The target was a stress-response A/B barrel domain-containing protein: MANSVHHIVLFELAAATGTAETQTIIEDGLTLLGAIPGVLKVDLGLKARSDRDVHIKDYQLALYVQLESNAALDTYGPHPNHQEFLKRHKSKWTKVQVVDFFGQ

The starting binder was a nanobody: EVQLVESGGGLVQPGGSLTLSCAASGFTFRLAVMAWYRQAPGKKRELVAGIGRGGSPLYMDSVKGRFTISRDNAKNSVYLQMNSLRAEDTAVYYCAAIGLRGRNLAYWGQGTLVTVSS

Structure prediction before any mutation:
Amino acid sequence: MANSVHHIVLFELAAATGTAETQTIIEDGLTLLGAIPGVLKVDLGLKARSDRDVHIKDYQLALYVQLESNAALDTYGPHPNHQEFLKRHKSKWTKVQVVDFFGQ
Amino acid sequence: EVQLVESGGGLVQPGGSLTLSCAASGFTFRLAVMAWYRQAPGKKRELVAGIGRGGSPLYMDSVKGRFTISRDNAKNSVYLQMNSLRAEDTAVYYCAAIGLRGRNLAYWGQGTLVTVSS
């Protein structure tokens, strides 16, 4: 069996992005991304803490996607739901950082 | 056990209206994002409209202005009001519950057929 992939995205949001708009990004992400084939789990949320020296500091919102395989990640990117999420919200982030790693 | 039961499909003329309903059970409904998908013959299943936990709607461009999604948390139900129907709206319509804590991706109903016939 192919290993699952954990896809983590950290978003730095534009300063003008308010609380209501951030909640809209979260709800849209759950709606659009959660039903993409090969996605096992989706969550989005605000940064919980960054009080330790080793914490990444400069983000406000994180996306977690568990994909069933590396091939599912290849399908995830061009999927129409993912493209719609980007169309609606990409202009709201000033920086995006991604971590992808295999599950065991 | 999660159950989603769609109803309200049928045959309708172009320009007509139809209301789809989805009754949900087996999970905390108010905590789920709900959506309608559709699958036309020979096509992949596609998102039509979604509704967030707080009632915020999302519409794909193909249905914006014609369809309205709503939810009633007291009745554990989500609705799709479809107006100004066109032949290209012909499809099996599926209710989906998305983002259930600790579970997985999406749970699907068995579908209800909508036929728009000229």

The site combined two helical stretches of the target, Gln23 to Ala35 and Asn81 to Arg88, with a loop and strand spanning Val39 to Val42. The nanobody met it with its three binding loops (CDR1 to CDR3) and part of its framework. Residues are numbered sequentially along each chain, not by an antibody scheme. All structures and outcomes here are predictions, and real binding may differ.

## Mutant 1

Val33His + Leu105Thr was expected to reduce affinity. In CDR3, Thr105 gained hydrogen bonds to the target backbone at Leu40 and Lys41. In CDR1, the larger His33 reached target Glu27, while binder Arg53 lost its salt bridge and backbone hydrogen bond to that glutamate, perhaps outweighing the gain.

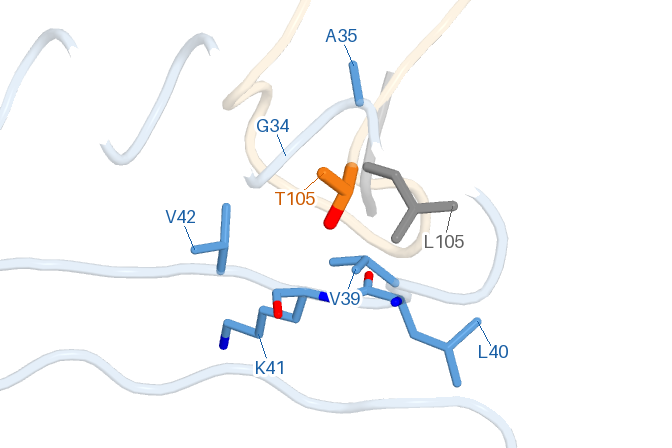
Leu105Thr near target Val39 to Lys41, with the old side chain gray, the new one orange and target residues blue. Here and below, any dashes link polar atoms that lie close in one sampled model; the discussion ignores those that don't recur across predictions.

## Mutant 2

Leu58Trp + Ile98Ala + Leu105Phe was expected to reduce affinity sharply, and gave no reliable complex. Leu58 in CDR2 had rested against target Asp28, Leu32 and Arg88, and Ile98 in CDR3 against target Gly34. The aromatic rings may have been too bulky, or the alanine too short.

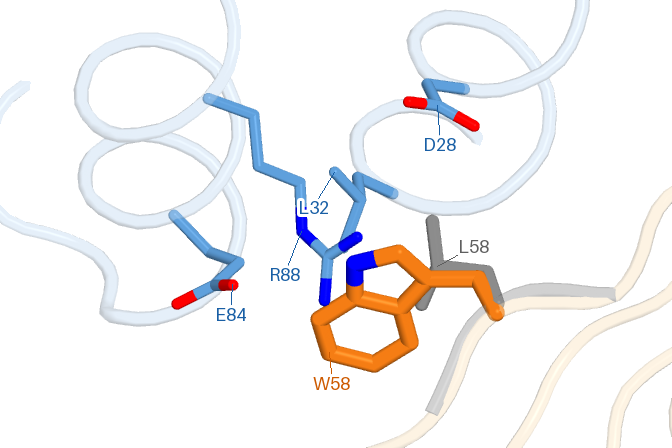
Leu58Trp overlaid on the earlier pose, near target Asp28, Leu32 and Arg88.

## Mutant 3

A large reduction in affinity was predicted for Gly52Asn + Leu105Val, with no dependable placement of the binder. Gly52 in CDR2 had grazed target Glu27, and Leu105 had covered target Val39 and Leu40. Those contacts did not reveal which mutation mattered.

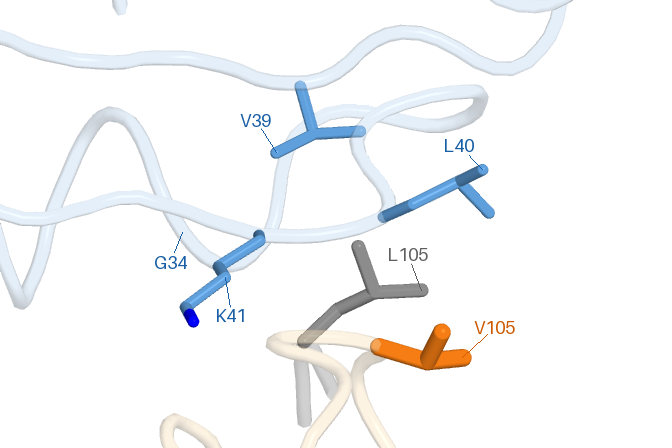
Leu105Val with target Gly34, Val39 and Leu40.

## Mutant 4

Leu58Tyr + Tyr59Phe + Asn104Ser was expected to reduce affinity greatly, leaving the binding geometry uncertain. Tyr59 had bonded to target Arg88 through its backbone, as phenylalanine also could, and Asn104 had only brushed target Leu40. That made the ring at 58 a plausible suspect.

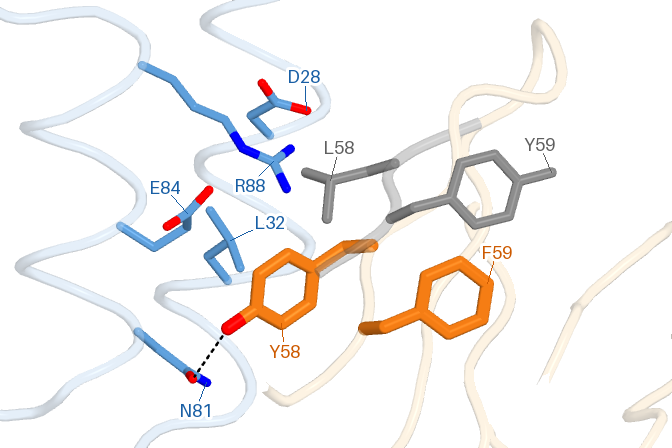
Leu58Tyr + Tyr59Phe with target Asp28, Leu32 and Arg88.

## Mutant 5

Gly54Leu + Leu105Gly was expected to enhance affinity and became the best design so far. Leu54 gave CDR2 a new contact with target Gln23. Gly105 traded side-chain packing for a backbone-to-backbone hydrogen bond with target Leu40, possibly because glycine let CDR3 approach the strand more closely.

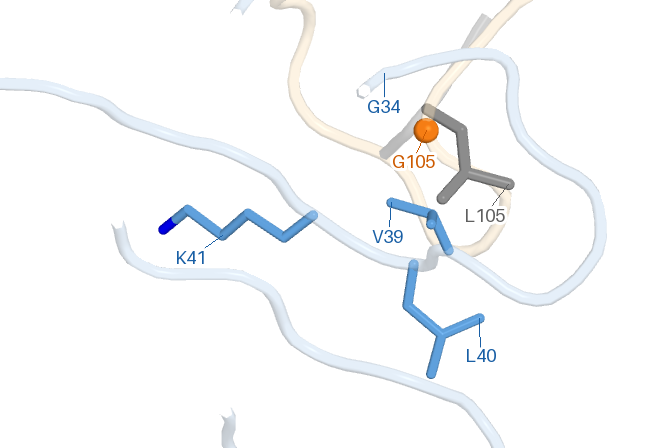
Leu105Gly beside target Val39, Leu40 and Lys41.

## Mutant 6

Adding Gly99Asn + Asn104Pro was expected to enhance affinity, and both CDR3 mutations were carried forward. Asn99 reached target Val42, where glycine had made no lasting contact. Pro104 settled against target Leu40, its nonpolar ring plausibly suiting the leucine and steadying the loop. Binder Leu54 meanwhile lost its contact with target Gln23.

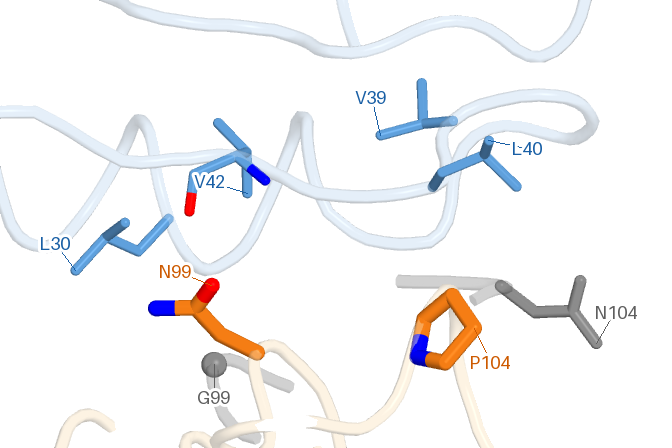
Gly99Asn + Asn104Pro beside target Leu40 and Val42.

## Mutant 7

With Pro104Asn + Gly105Pro, expected affinity was much reduced. Asn104 kept only a faint contact with target Leu40. Pro105 lay against target Gly34, Val39 and Leu40 but lost the backbone hydrogen bond, perhaps because proline is rigid and has no amide hydrogen to donate.

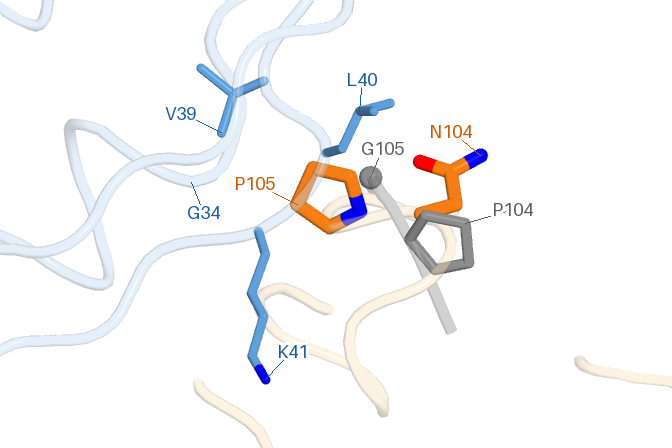
Pro104Asn + Gly105Pro near target Gly34, Val39 and Leu40.

## Mutant 8

Tyr59Leu + Asn99Gln + Pro104Met left expected affinity about the same and was not kept. Leu59 preserved the backbone bond to target Arg88, and Met104 still met target Leu40. The longer Gln99 added contact with target Leu30 and a hydrogen bond to the target backbone at Val42, without evident net benefit.

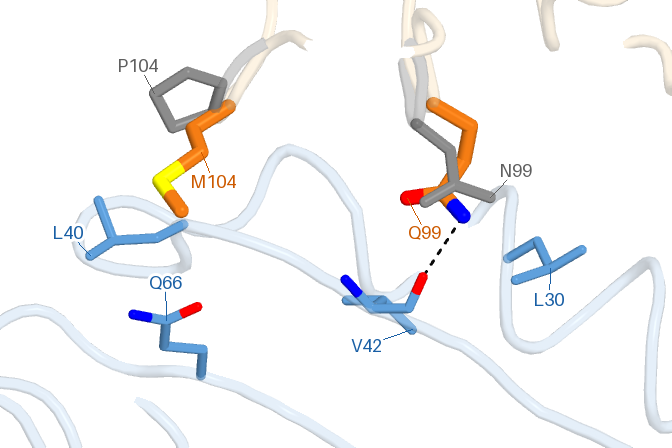
Asn99Gln + Pro104Met near target Leu30, Leu40 and Val42.

## Mutant 9

Gly50Gln + Arg53Leu + Leu58Glu, all in CDR2, was expected to reduce affinity severely, and no convincing complex emerged. Gly50 had skimmed target Thr31, and Arg53 by now only grazed target Glu27 and Leu30. Glutamine may have crowded the helix, while Glu58 may have been repelled by target Asp28.

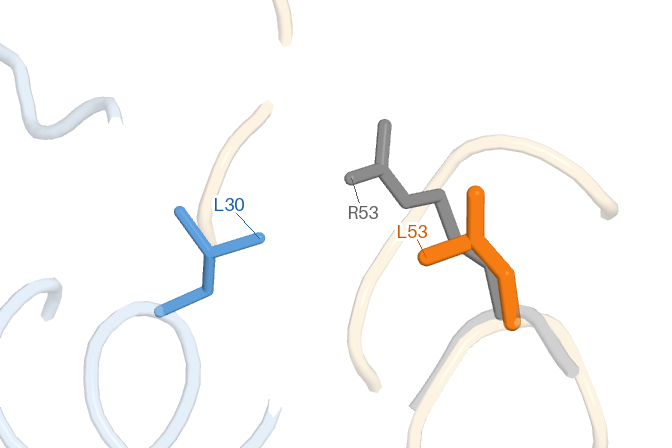
Arg53Leu overlaid on the earlier pose, near target Leu30.

## Mutant 10

Little change in affinity was expected from Arg101Asp + Pro104Thr, so the best design so far stood. Asp101 in CDR3 came just within reach of target Lys41 but formed no salt bridge. Thr104 maintained the packing against target Leu40, suggesting that proline's ring was not essential.

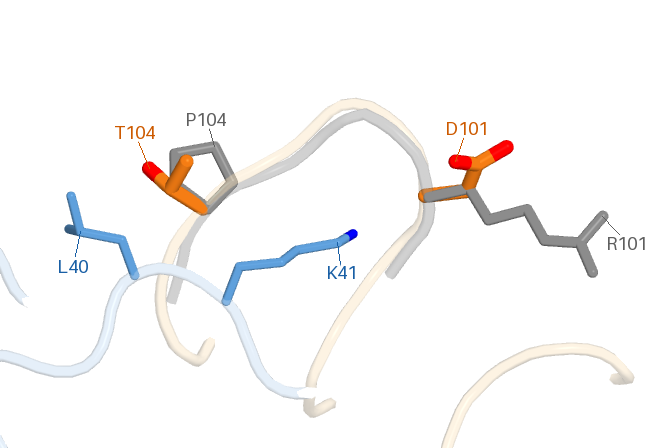
Arg101Asp + Pro104Thr beside target Leu40 and Lys41.

## Mutant 11

Gly52Arg + Tyr59Asp + Asn99Ile was expected to reduce affinity substantially. Arg52 met target Thr24 and formed a salt bridge with target Asp28, but sat near the target's likewise positive Arg88. The binder shifted, losing its hydrogen bonds from position 59 to target Arg88 and from Tyr37 to target Asn81, while Ile99 left target Val42. The new contacts apparently could not compensate.

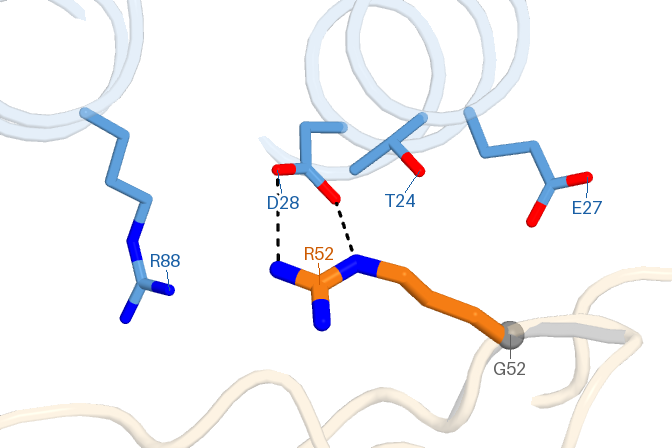
Gly52Arg near target Thr24, Asp28 and Arg88, with the old binder overlaid on the new pose.

## Mutant 12

For Arg53Lys + Pro104Trp, the prediction was reduced affinity. Lys53 lost arginine's light contacts with target Glu27 and Leu30. Trp104 scarcely met target Leu40, suggesting that its large ring fitted less well than proline had.

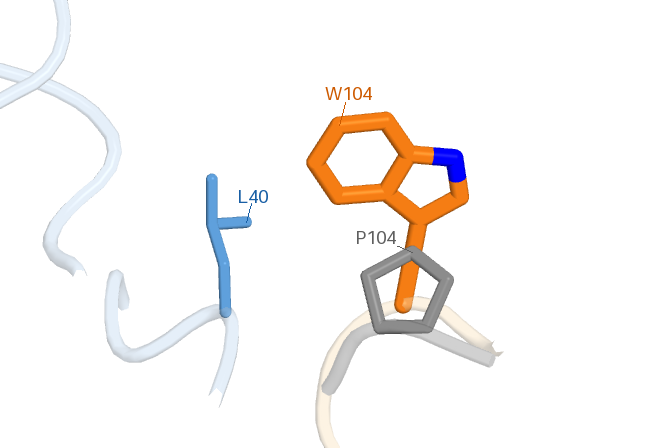
Pro104Trp beside target Leu40.

## Mutant 13

Gly50Ala + Leu58Thr was expected to reduce affinity steeply. Ala50 only brushed target Thr31 and Ala35, and the shorter Thr58 kept target Leu32 but lost Asp28 and Arg88. The binder moved and gave up contacts from Tyr37, Tyr59 and Met60 to the target's Asn81 to Arg88 helix, which probably contributed.

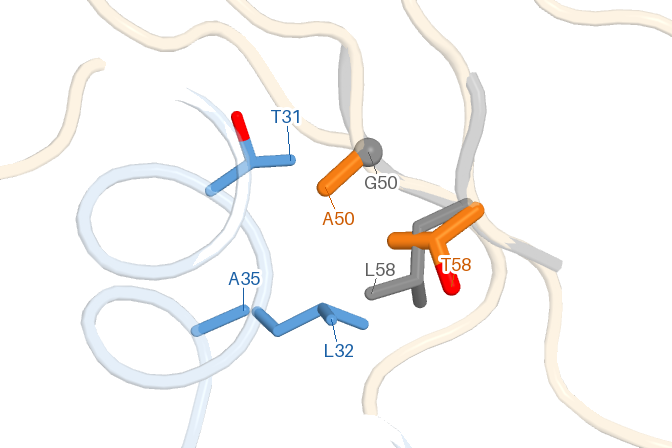
Gly50Ala + Leu58Thr near target Thr31, Leu32 and Ala35, with the old binder overlaid on the new pose.

## Mutant 14

Leu58Asp + Ala106Tyr brought a large expected reduction in affinity, with no trustworthy binding arrangement. Aspartate would put a negative charge near target Asp28 and the nonpolar Leu32. In CDR3, tyrosine may have overfilled the space where Ala106 had touched target Ala35.

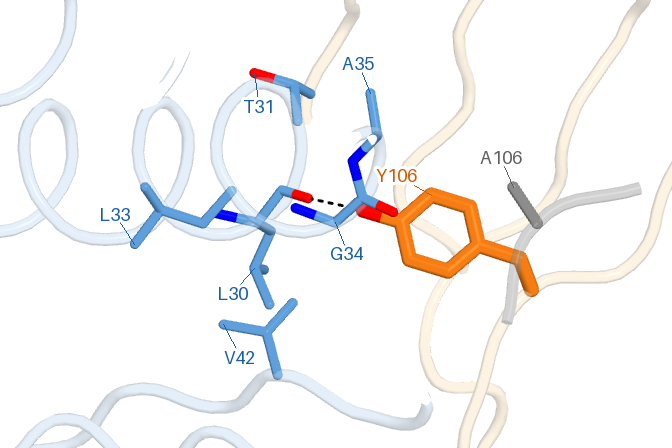
Ala106Tyr with target Thr31, Gly34 and Ala35.

## Mutant 15

Val33Pro + Ser56Thr + Arg103Val was expected to enhance affinity, and all three were kept. Unlike serine, Thr56 in CDR2 nestled against target Thr24 and Glu27, hydrogen bonding to the glutamate through both side chain and backbone. The backbones of binder Leu54 and Gly55 joined in, giving Glu27 a cluster of partners suited to an acidic residue.

Pro33 added target Leu30 to its contact with Thr31, while Val103 stayed peripheral. Binder Tyr37 and Leu58 lost packing with target Ala35 and Arg88, respectively, and Gly105 lost its bond to target Leu40. The Glu27 network may have outweighed these losses, though no mutation was tested alone.

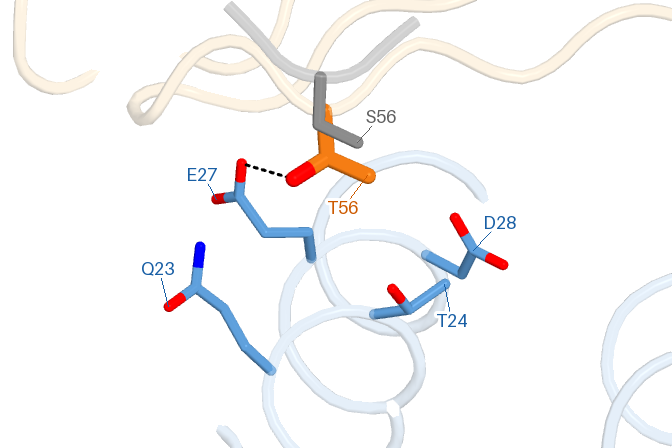
Ser56Thr beside target Thr24 and Glu27.

## Mutant 16

Expected affinity was greatly reduced by Leu58Asp + Pro104Gln, and the binder could not be placed reliably. Leu58 had covered target Asp28, Thr31 and Leu32, and Pro104 target Leu40. Both nonpolar side chains became polar, with charge repulsion at 58 a possible further cost.

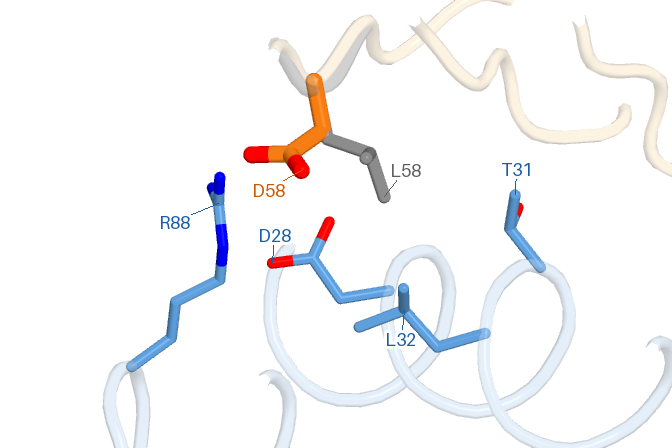
Leu58Asp overlaid on the earlier pose, near target Asp28, Thr31 and Leu32.

## Mutant 17

Asn99Gly + Pro104Asn, which restored two starting residues, was expected to reduce affinity. Gly99 lost the packing and hydrogen bond to target Val42, Asn104 left target Leu40, and binder Ile98 lost target Thr31. This supported the value of CDR3's contacts along the strand.

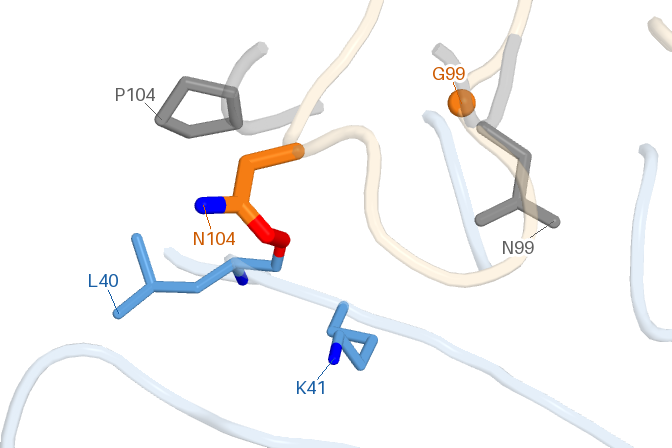
Asn99Gly + Pro104Asn near target Leu40 and Lys41, with the old binder overlaid on the new pose.

## The final design

Mutant 15 was the overall best, carrying Val33Pro + Gly54Leu + Ser56Thr + Gly99Asn + Arg103Val + Asn104Pro + Leu105Gly. Together these were expected to enhance affinity greatly over the start, and the interface was predicted with confidence.

Its sequence was: EVQLVESGGGLVQPGGSLTLSCAASGFTFRLAPMAWYRQAPGKKRELVAGIGRLGTPLYMDSVKGRFTISRDNAKNSVYLQMNSLRAEDTAVYYCAAINLRGVPGAYWGQGTLVTVSS

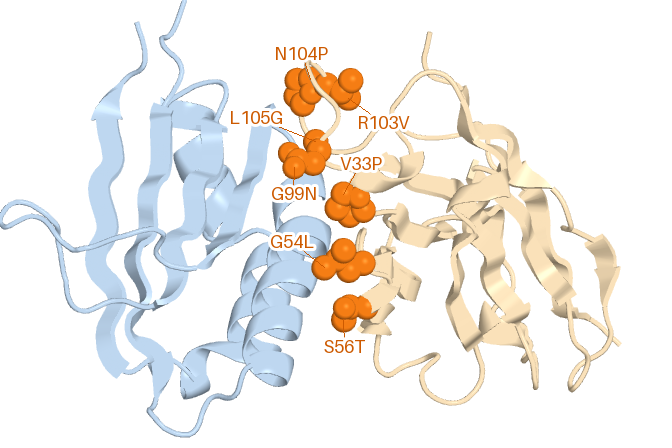
The final complex, with the target pale blue, the binder pale orange and the mutated side chains as orange spheres.

## What this target wants

The predictions favored surrounding target Glu27 with hydrogen bond donors, supplied by the binder backbone from 53 to 56 and the Thr56 hydroxyl. Nonpolar Pro33, Leu58, Ile98 and Ala106 covered the same helix, while binder Tyr37, Tyr59, Met60 and Asp61 held target Asn81, Arg88, Glu84 and Lys87, respectively.

Along the strand, they favored an amide side chain at binder position 99 for target Val42, and proline, methionine or threonine at 104 for target Leu40. Glycine at 105 allowed backbone pairing, ultimately with target Val39.

They disfavored replacing binder Leu58 with aromatic, acidic or smaller polar residues, adding side chains at Gly50 or Gly52, and placing tryptophan at 104 or proline at 105. Each of those mutations came with others, so the individual costs remain inferences.